This design review concerns a nanobody built against multiple RNA-binding domain-containing protein 1-like from the plant group Pentapetalae; the sequence shown may be one domain of it. Every structure here is a computed model, and every outcome is a score calculated from such models, not a laboratory measurement. Whether any of these designs really binds is unknown.

Target sequence: MLSFVLQSRSLFVKNLNFKTSDEALRKYFSEQIKEGKVLSVRVKKHLKNGKNVSMGFGFLELDSVETAANVCRDLQGTVLDGHALILQLCHAKKDDQVRKNVDKDR

Starting nanobody: QVQLQESGGGLVQAGGSLRLSCAASGTTFIFLFMGWYRQAPGKERELVAGINSRGRTNYADSVKSRFTISRDNAKNTVYLQMNSLKPEDTAVYYCAALQILDGPISYWGQGTQVTVSS

A model of the two together, with the target as the first chain:
């Protein structure tokens, strides 16, 4: 499967305010999506001075490929915590799982 | 090459109205996001209102129901109608736009002063 095939239930979310939490991200998208459901969210963090600090991006897993495509299209440039968000469909390869990779990345 | 030009700022009495405009030049692309931020002396720049390319809007809580953002994609222009103005709305208002080419690119205007007297 080539990397440019866009058949994923997952979105990268870029340009997050560093203060945006997992809870805020989930709440925002759950409220904004008219059809479909958010299955999981994760703000990517790294350890800095003994604390987990947001890296300014994260991931959403939606209940279907169609929901992910619709969200990416309709909510592109939407605002959360004062930041205009950039949404990008994750490119899925055979045997890749975006949520599994995020969970294992520290 | 891409330039954002604000207009419509000025001095107004509390309770009054102003309409800001921001025209983009130097591009034919429709921005993913256009919006207005404001900065008062001694304060951080904050989002006032934003609108994406599909017309979805976002507002700061402090301006909801009083301010309305709209855009005209054919003119690459965004508008901010500001009603029921309060002295705390006094700030420099900046137009901002977001586009993705080889990565995210943000553009900012020079700012226009809005002063609301009591």
């Amino acid at each position: 499967m080539l990397s440019f095939v866009l058949q994923s239930r997952s979105l990268f979310v870029k340009n997050l305010n560093f203060k945006t939490s997992d809870e805020a991200l989930r709440k925002y998208f759950s409220e904004q999506i008219k059809e479909g459901k958010v299955l999981s969210v994760r703000v990517k963090k790294h350890l800095k001075n003994g604390k987990n600090v947001s890296m300014g991006f994260g991931f959403l897993e939606l209940d279907s490929v169609e929901t992910a495509a619709n969200v990416c299209r309709d909510l592109q440039g939407t605002v959360l915590d004062g930041h205009a968000l950039i949404l990008q469909l994750c490119h899925a390869k055979k045997d890749d799982q975006v949520r599994k990779n995020v969970d294992k990345d520290r | 090459q891409v330039q954002l030009q604000e207009s419509g700022g000025g001095l107004v009495q509390a309770g009054g109205s102003l309409r800001l405009s921001c025209a983009a030049s130097g591009t034919t692309f429709i921005f993913l996001f256009m919006g207005w931020y404001r900065q008062a002396p001694g304060k951080e720049r904050e989002l006032v209102a934003g609108i994406n390319s599909r017309g979805r809007t976002n507002y700061a809580d402090s301006v909801k129901s009083r301010f309305t953002i709209s855009r005209d994609n054919a003119k690459n222009t965004v508008y901010l109608q500001m009603n029921s103005l309060k002295p705390e709305d006094t700030a420099v208002y900046y137009c901002a736009a977001l586009q993705i080419l080889d990565g995210p690119i943000s553009y900012w205007g020079q700012g226009t002063q809005v002063t609301v007297s009591s």

The starting design sits where the target's strand residues G77, T78, V79, A84, L85 and I86 meet the helical residues Y28, Q32, R73, D74 and L75, with Q76 and G82 in nearby loops. In the binder's CDR1, F33 packs against the target's V79 and A84. In CDR2, the N52 side chain hydrogen-bonds to the target's backbone at D74 and Q76, R54 forms a salt bridge with D74 while lying close to the like-charged R73, R56 hydrogen-bonds to Q32, and N58 reaches Y28 and V79. In CDR3, L98, I100 and P104 gather around the target's I86, with L98 also against A84. The framework adds Y37, hydrogen-bonded to the backbone of G82, and L47, packed on V79. This design is the first baseline.

## Trial 1: R54K + L98Q + I100V

The first trial combines a CDR2 mutation with two in CDR3. In the baseline, R54 pairs with the target's D74 and lies along R73, L98 rests on A84 and I86, and I100 touches I86. The triple mutant is predicted to bind worse, and the baseline stays. The model gives no trustworthy placement for the new side chains. L98Q puts a polar group where a greasy one met A84 and I86, which may contribute, but the trial cannot separate the three mutations.

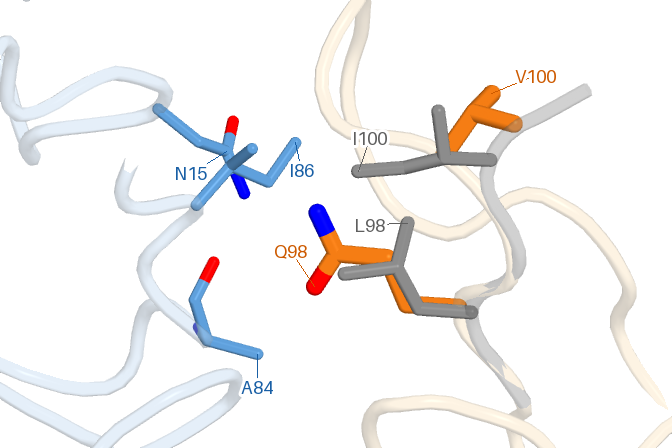
L98Q and I100V modelled on the baseline's pose, near the target's N15, A84 and I86; old side chains are gray, new ones orange and target residues blue. Throughout, dashed lines are the polar contacts of just the one model drawn; only those that persist from model to model count as bonds in the text.

## Trial 2: N58S

N58, in CDR2, hydrogen-bonds to the target's Y28 and to the backbone of V79, and also packs on V79. The mutation shortens this side chain but leaves it polar. N58S comes out ahead in the prediction and becomes the baseline. S58 keeps only the packing on V79. Elsewhere, F33 gains contact with G77, while N52 and R56 gain contact with T78; Y37 loses its hydrogen bond to G82. A slight resettling of the binder could account for the gain, though the contacts do not settle the matter.

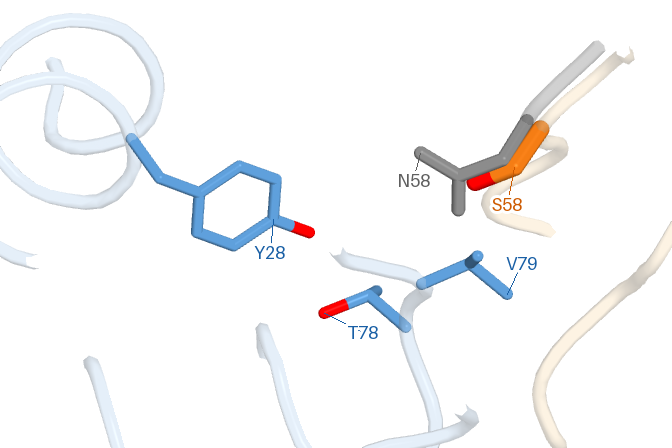
N58S beside the target's Y28, T78 and V79.

## Trial 3: R54K + S58K + L98I

Here two CDR2 positions become lysine and a CDR3 leucine becomes isoleucine. In the baseline, R54 holds the salt bridge with the target's D74 beside R73, S58 packs on V79, and L98 packs on I86. The triple mutant is predicted to bind much more weakly, so the baseline is unchanged. No reliable contacts can be read from its model. One possible cause is the long, charged lysine at 58, where a small side chain sat against V79, but the mutations came together and none can be singled out.

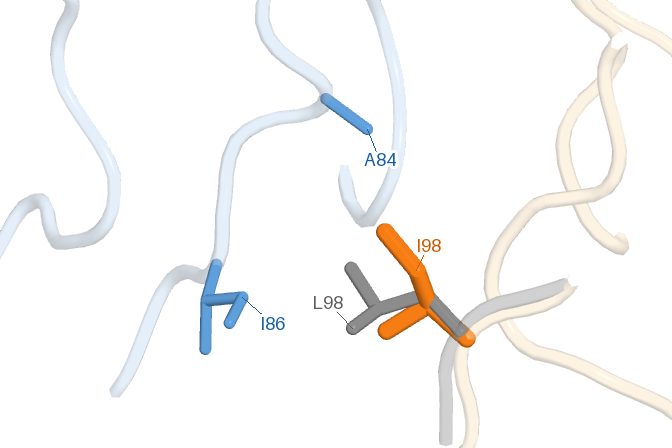
L98I modelled on the baseline's pose, near the target's A84 and I86.

## Trial 4: N52H

N52 sits in CDR2, where its side chain hydrogen-bonds to the target's backbone at D74 and Q76 and packs on G77 and T78. The mutation substitutes a bulkier, aromatic but still polar side chain. N52H is far inferior by the score and is not carried forward. The binder's placement is no longer dependable, so the fate of those hydrogen bonds is unclear. Histidine's ring probably does not fit the space that asparagine fills.

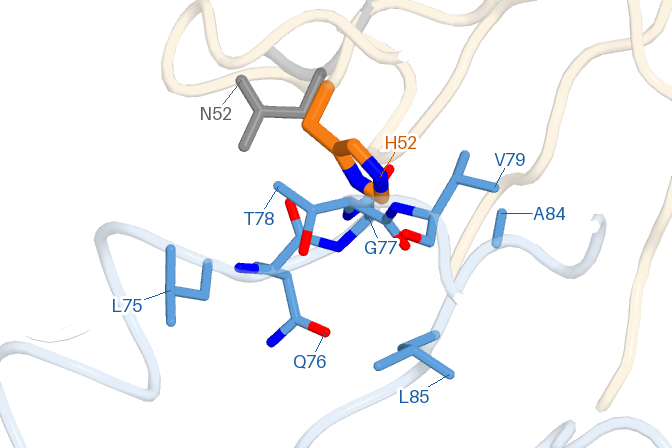
N52H modelled on the baseline's pose, among the target's L75, Q76, G77, T78, V79, A84 and L85.

## Trial 5: L32I

L32, in CDR1, packs on the target's Q76. Isoleucine has the same atoms in a different branching pattern, so this mutation changes shape and not polarity. L32I outperforms the baseline in silico and replaces it. I32 still packs on Q76, and no other contact is seen to change. The better score may reflect a small difference in fit, but the contact picture does not explain it.

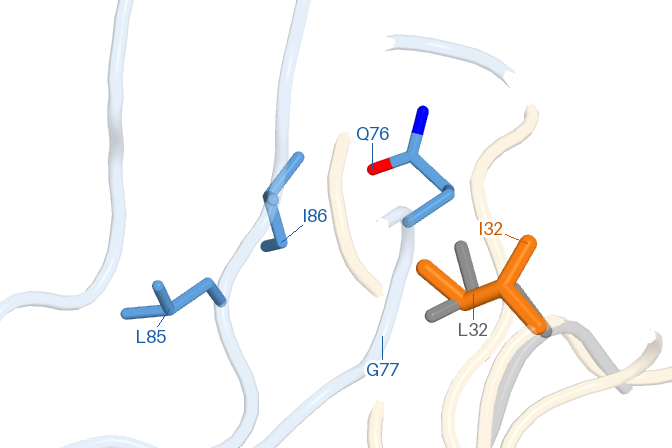
L32I near the target's Q76, G77, L85 and I86.

## Trial 6: L101D

L101 belongs to CDR3 but makes no steady contact with the target. The mutation swaps a greasy side chain for a negatively charged one. In the prediction, L101D comes out level with the baseline, which is retained. D101 makes no steady target contact either. That fits a position too far from the target for its chemistry to matter much.

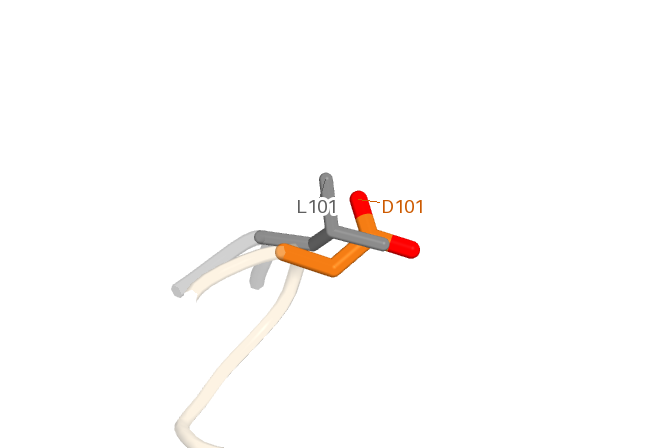
L101D, with no target residue close enough to be drawn.

## Trial 7: N52W

This trial returns to N52 and its hydrogen bonds to the target's backbone at D74 and Q76, now with tryptophan, the largest side chain, as the replacement. N52W underperforms the baseline in silico by a wide margin, and the baseline holds. Its pose is too uncertain to yield contacts. Tryptophan is much larger than asparagine and cannot reproduce its paired polar groups, so crowding and lost hydrogen bonding are both plausible.

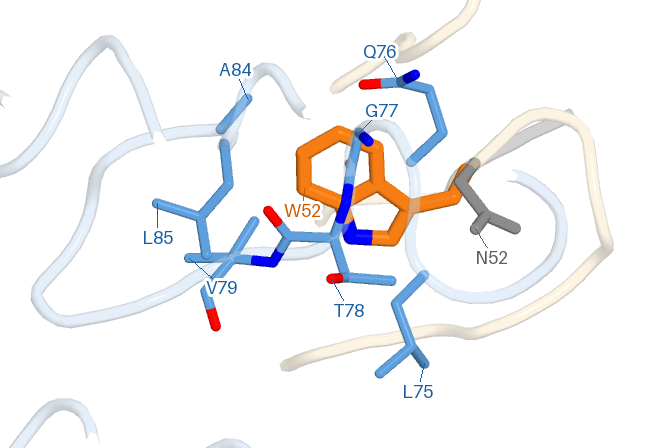
N52W modelled on the baseline's pose, among the target's L75, Q76, G77, T78, V79, A84 and L85.

## Trial 8: N52D + L98F + I100L

One CDR2 mutation joins two in CDR3. N52 provides the hydrogen bonds to the backbone of the target's D74 and Q76, while L98 and I100 both pack on I86. The combination is predicted to bind far worse and is dropped. Again the model offers no contacts worth trusting. N52D adds a negative charge near the target's own D74, which could be unfavorable, yet the CDR3 mutations may matter just as much.

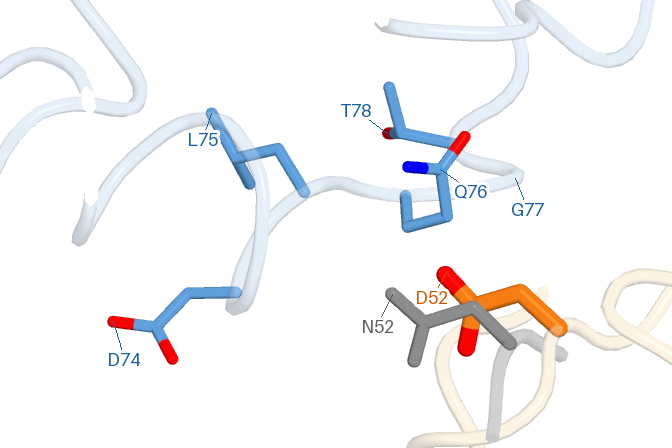
N52D near the target's D74, L75, Q76, G77 and T78.

## Trial 9: F33I + L98F + I100Y

All three mutations exchange one largely hydrophobic side chain for another of different size or shape. F33 packs on the target's G77, V79 and A84; L98 and I100 pack on I86. By the score, the triple mutant is greatly inferior, leaving the baseline in place. Its contacts cannot be assigned with confidence. The likely theme is fit: F33I gives up an aromatic ring while the CDR3 mutations add bulk, though their separate effects are hidden.

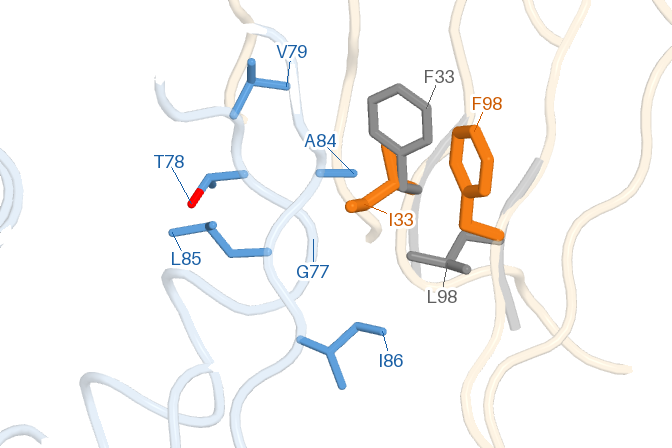
F33I and L98F modelled on the baseline's pose, among the target's G77, T78, V79, A84, L85 and I86.

## Trial 10: I32L + F33M + R54S

I32L restores the starting residue at a CDR1 position that packs on the target's Q76. Next to it, F33M alters the side chain resting on G77, V79 and A84, and R54S shortens the CDR2 residue that pairs with D74. Together they are predicted to bind much more weakly, and the baseline remains. No dependable pose emerges. Serine carries no charge and cannot keep the salt bridge with D74, which is a reasonable partial explanation, but not an isolated one.

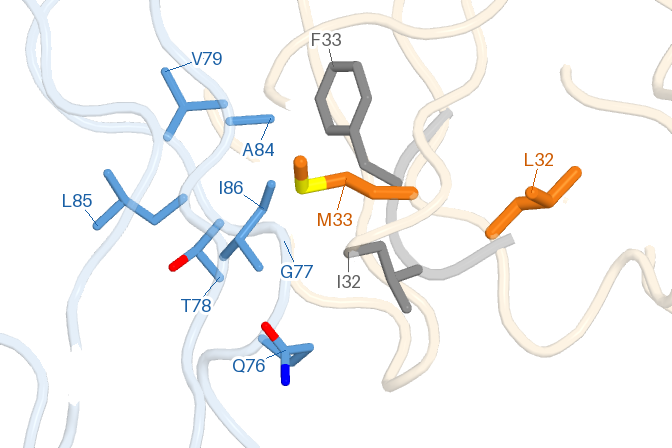
I32L and F33M modelled on the baseline's pose, among the target's Q76, G77, T78, V79, A84, L85 and I86.

## Trial 11: F29S + R56I + S58N

F29, in CDR1, has no steady target contact. R56, in CDR2, hydrogen-bonds to the target's Q32 and packs on T78, while S58 packs on V79. The mutations make 29 polar, make 56 greasy and return 58 to its starting asparagine. The triple mutant is superior by the score and becomes the baseline. I56 keeps the packing on T78 without the bond to Q32. N58 packs on V79 and hydrogen-bonds to its backbone, and Y37 regains its bond to G82. These polar contacts may help offset the one lost at 56, but credit cannot be divided among the mutations.

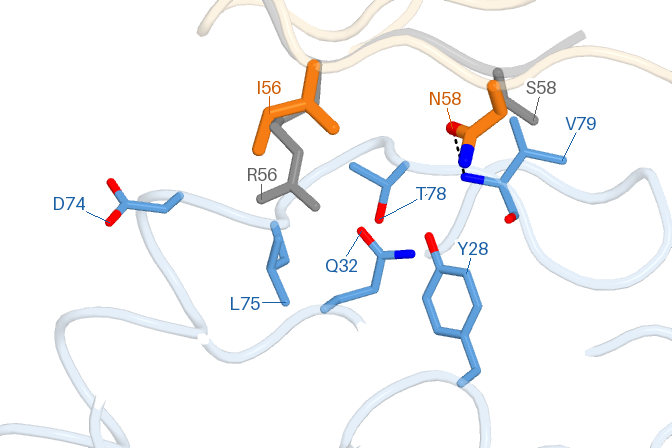
R56I and S58N near the target's Y28, Q32, D74, L75, T78 and V79.

## Trial 12: I32L + N58G + L98E

I32 now packs on the target's Q76 and G77, N58 bonds to the backbone of V79 and packs on it, and L98 packs on I86. The mutations bring back leucine at 32, remove the side chain at 58 and place a negative charge at 98. This combination falls far behind in the prediction, and the baseline stands. Its model is too unsure to show contacts. A charged glutamate facing greasy I86 is a likely burden, though not a proven sole cause.

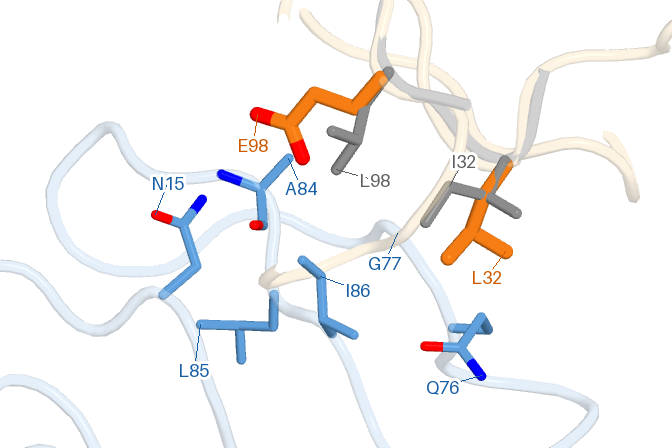
I32L and L98E modelled on the baseline's pose, near the target's N15, Q76, G77, A84, L85 and I86.

## Trial 13: N52S

N52 still hydrogen-bonds to the target's backbone at D74 and Q76 and packs on G77 and T78. Serine is polar too, but shorter. N52S is predicted to bind far more weakly, so asparagine stays. The model does not place the variant reliably. Serine probably lacks the reach to replace asparagine's contacts.

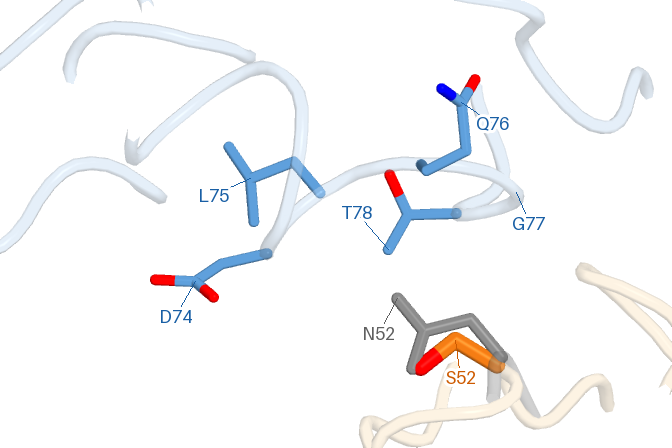
N52S modelled on the baseline's pose, near the target's D74, L75, Q76, G77 and T78.

## Trial 14: N58T

N58 hydrogen-bonds to the backbone of the target's V79 and packs on the same residue. Threonine is a similarly small, polar replacement. N58T and the baseline are nearly tied by the score, and N58 is retained. T58 keeps the packing on V79 but not the hydrogen bond. The packing may be enough to hold this position steady.

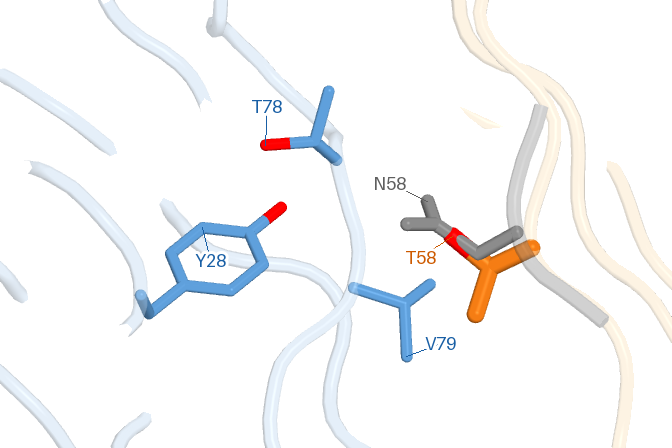
N58T beside the target's Y28, T78 and V79.

## Trial 15: F33P + N52Q + R54K

F33 packs on the target's G77, V79 and A84, N52 bonds to the backbone of D74 and Q76, and R54 pairs with D74 beside R73. The mutations bring in a rigid proline, a longer amide and a different positive charge. The triple mutant is far inferior in the prediction and is not kept. No contact can be assigned with confidence. Proline loses the aromatic surface of F33, one likely cost among several that cannot be separated.

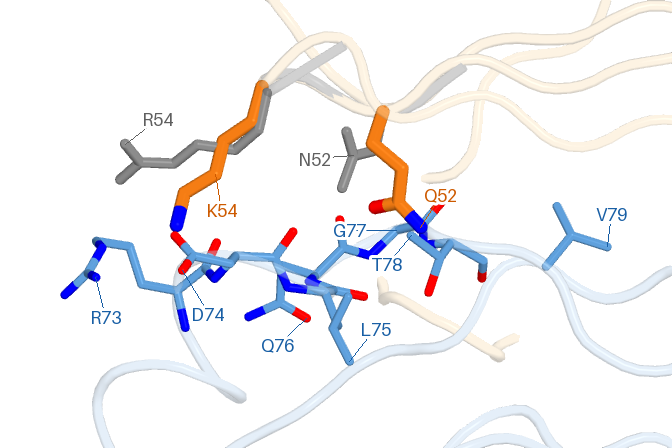
N52Q and R54K modelled on the baseline's pose, among the target's R73, D74, L75, Q76, G77, T78 and V79.

## Trial 16: L98F

L98 packs on the target's I86 from CDR3. This mutation tests a larger, aromatic side chain there on its own. L98F is predicted to bind much worse, and the baseline is unchanged. F98 packs on A84 and no longer on I86. The larger ring seems unable to settle where leucine did.

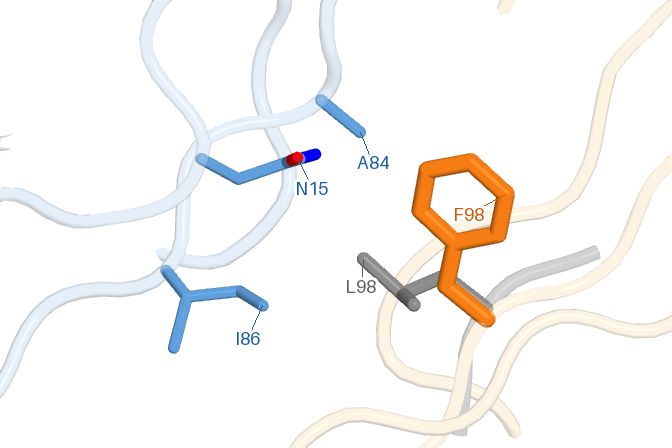
L98F near the target's N15, A84 and I86.

## The overall best

The best design is the baseline set in trial 11. It differs from the start by F29S + L32I + R56I, and its predicted binding is far better, although confidence in the modelled interface is only moderate.

Final nanobody: QVQLQESGGGLVQAGGSLRLSCAASGTTSIFIFMGWYRQAPGKERELVAGINSRGITNYADSVKSRFTISRDNAKNTVYLQMNSLKPEDTAVYYCAALQILDGPISYWGQGTQVTVSS

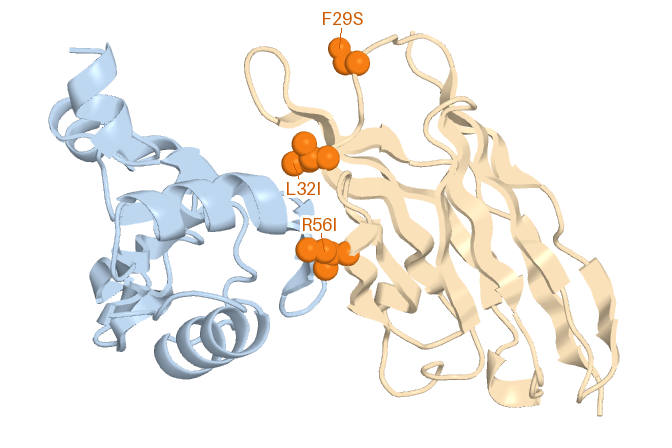
The whole final complex, with the target in pale blue, the binder in pale orange and the side chains that differ from the start as orange spheres.

## What this target wants from a binder

The predictions favor a compact polar anchor at 52, set among well-fitted greasy contacts. Asparagine at 52 is the clearest requirement: histidine, tryptophan and serine each score far worse alone, and aspartate and glutamine fail in combinations. Its side chain should reach the target's backbone at D74 and Q76.

Leucine at 98 is the next clearest choice. Phenylalanine alone is strongly disfavored, and glutamine, isoleucine and glutamate appear only in losing combinations. The evidence is softer for keeping F33 against G77, V79 and A84, R54 beside D74, and I100 in CDR3, because their replacements were never tried alone. Even lysine, which keeps the positive charge at 54, appears only in losing sets.

Isoleucine suits 32 better than leucine in the one direct comparison. Position 58 accepts small polar side chains such as asparagine, serine and threonine; lysine and glycine there remain doubtful. A greasy isoleucine at 56 is compatible with the best score, though its own share is unknown. Position 101 makes little difference in the one change tried.

The main things to avoid are any substitute for N52, extra bulk at 98, and several changes at once among the residues that touch the target.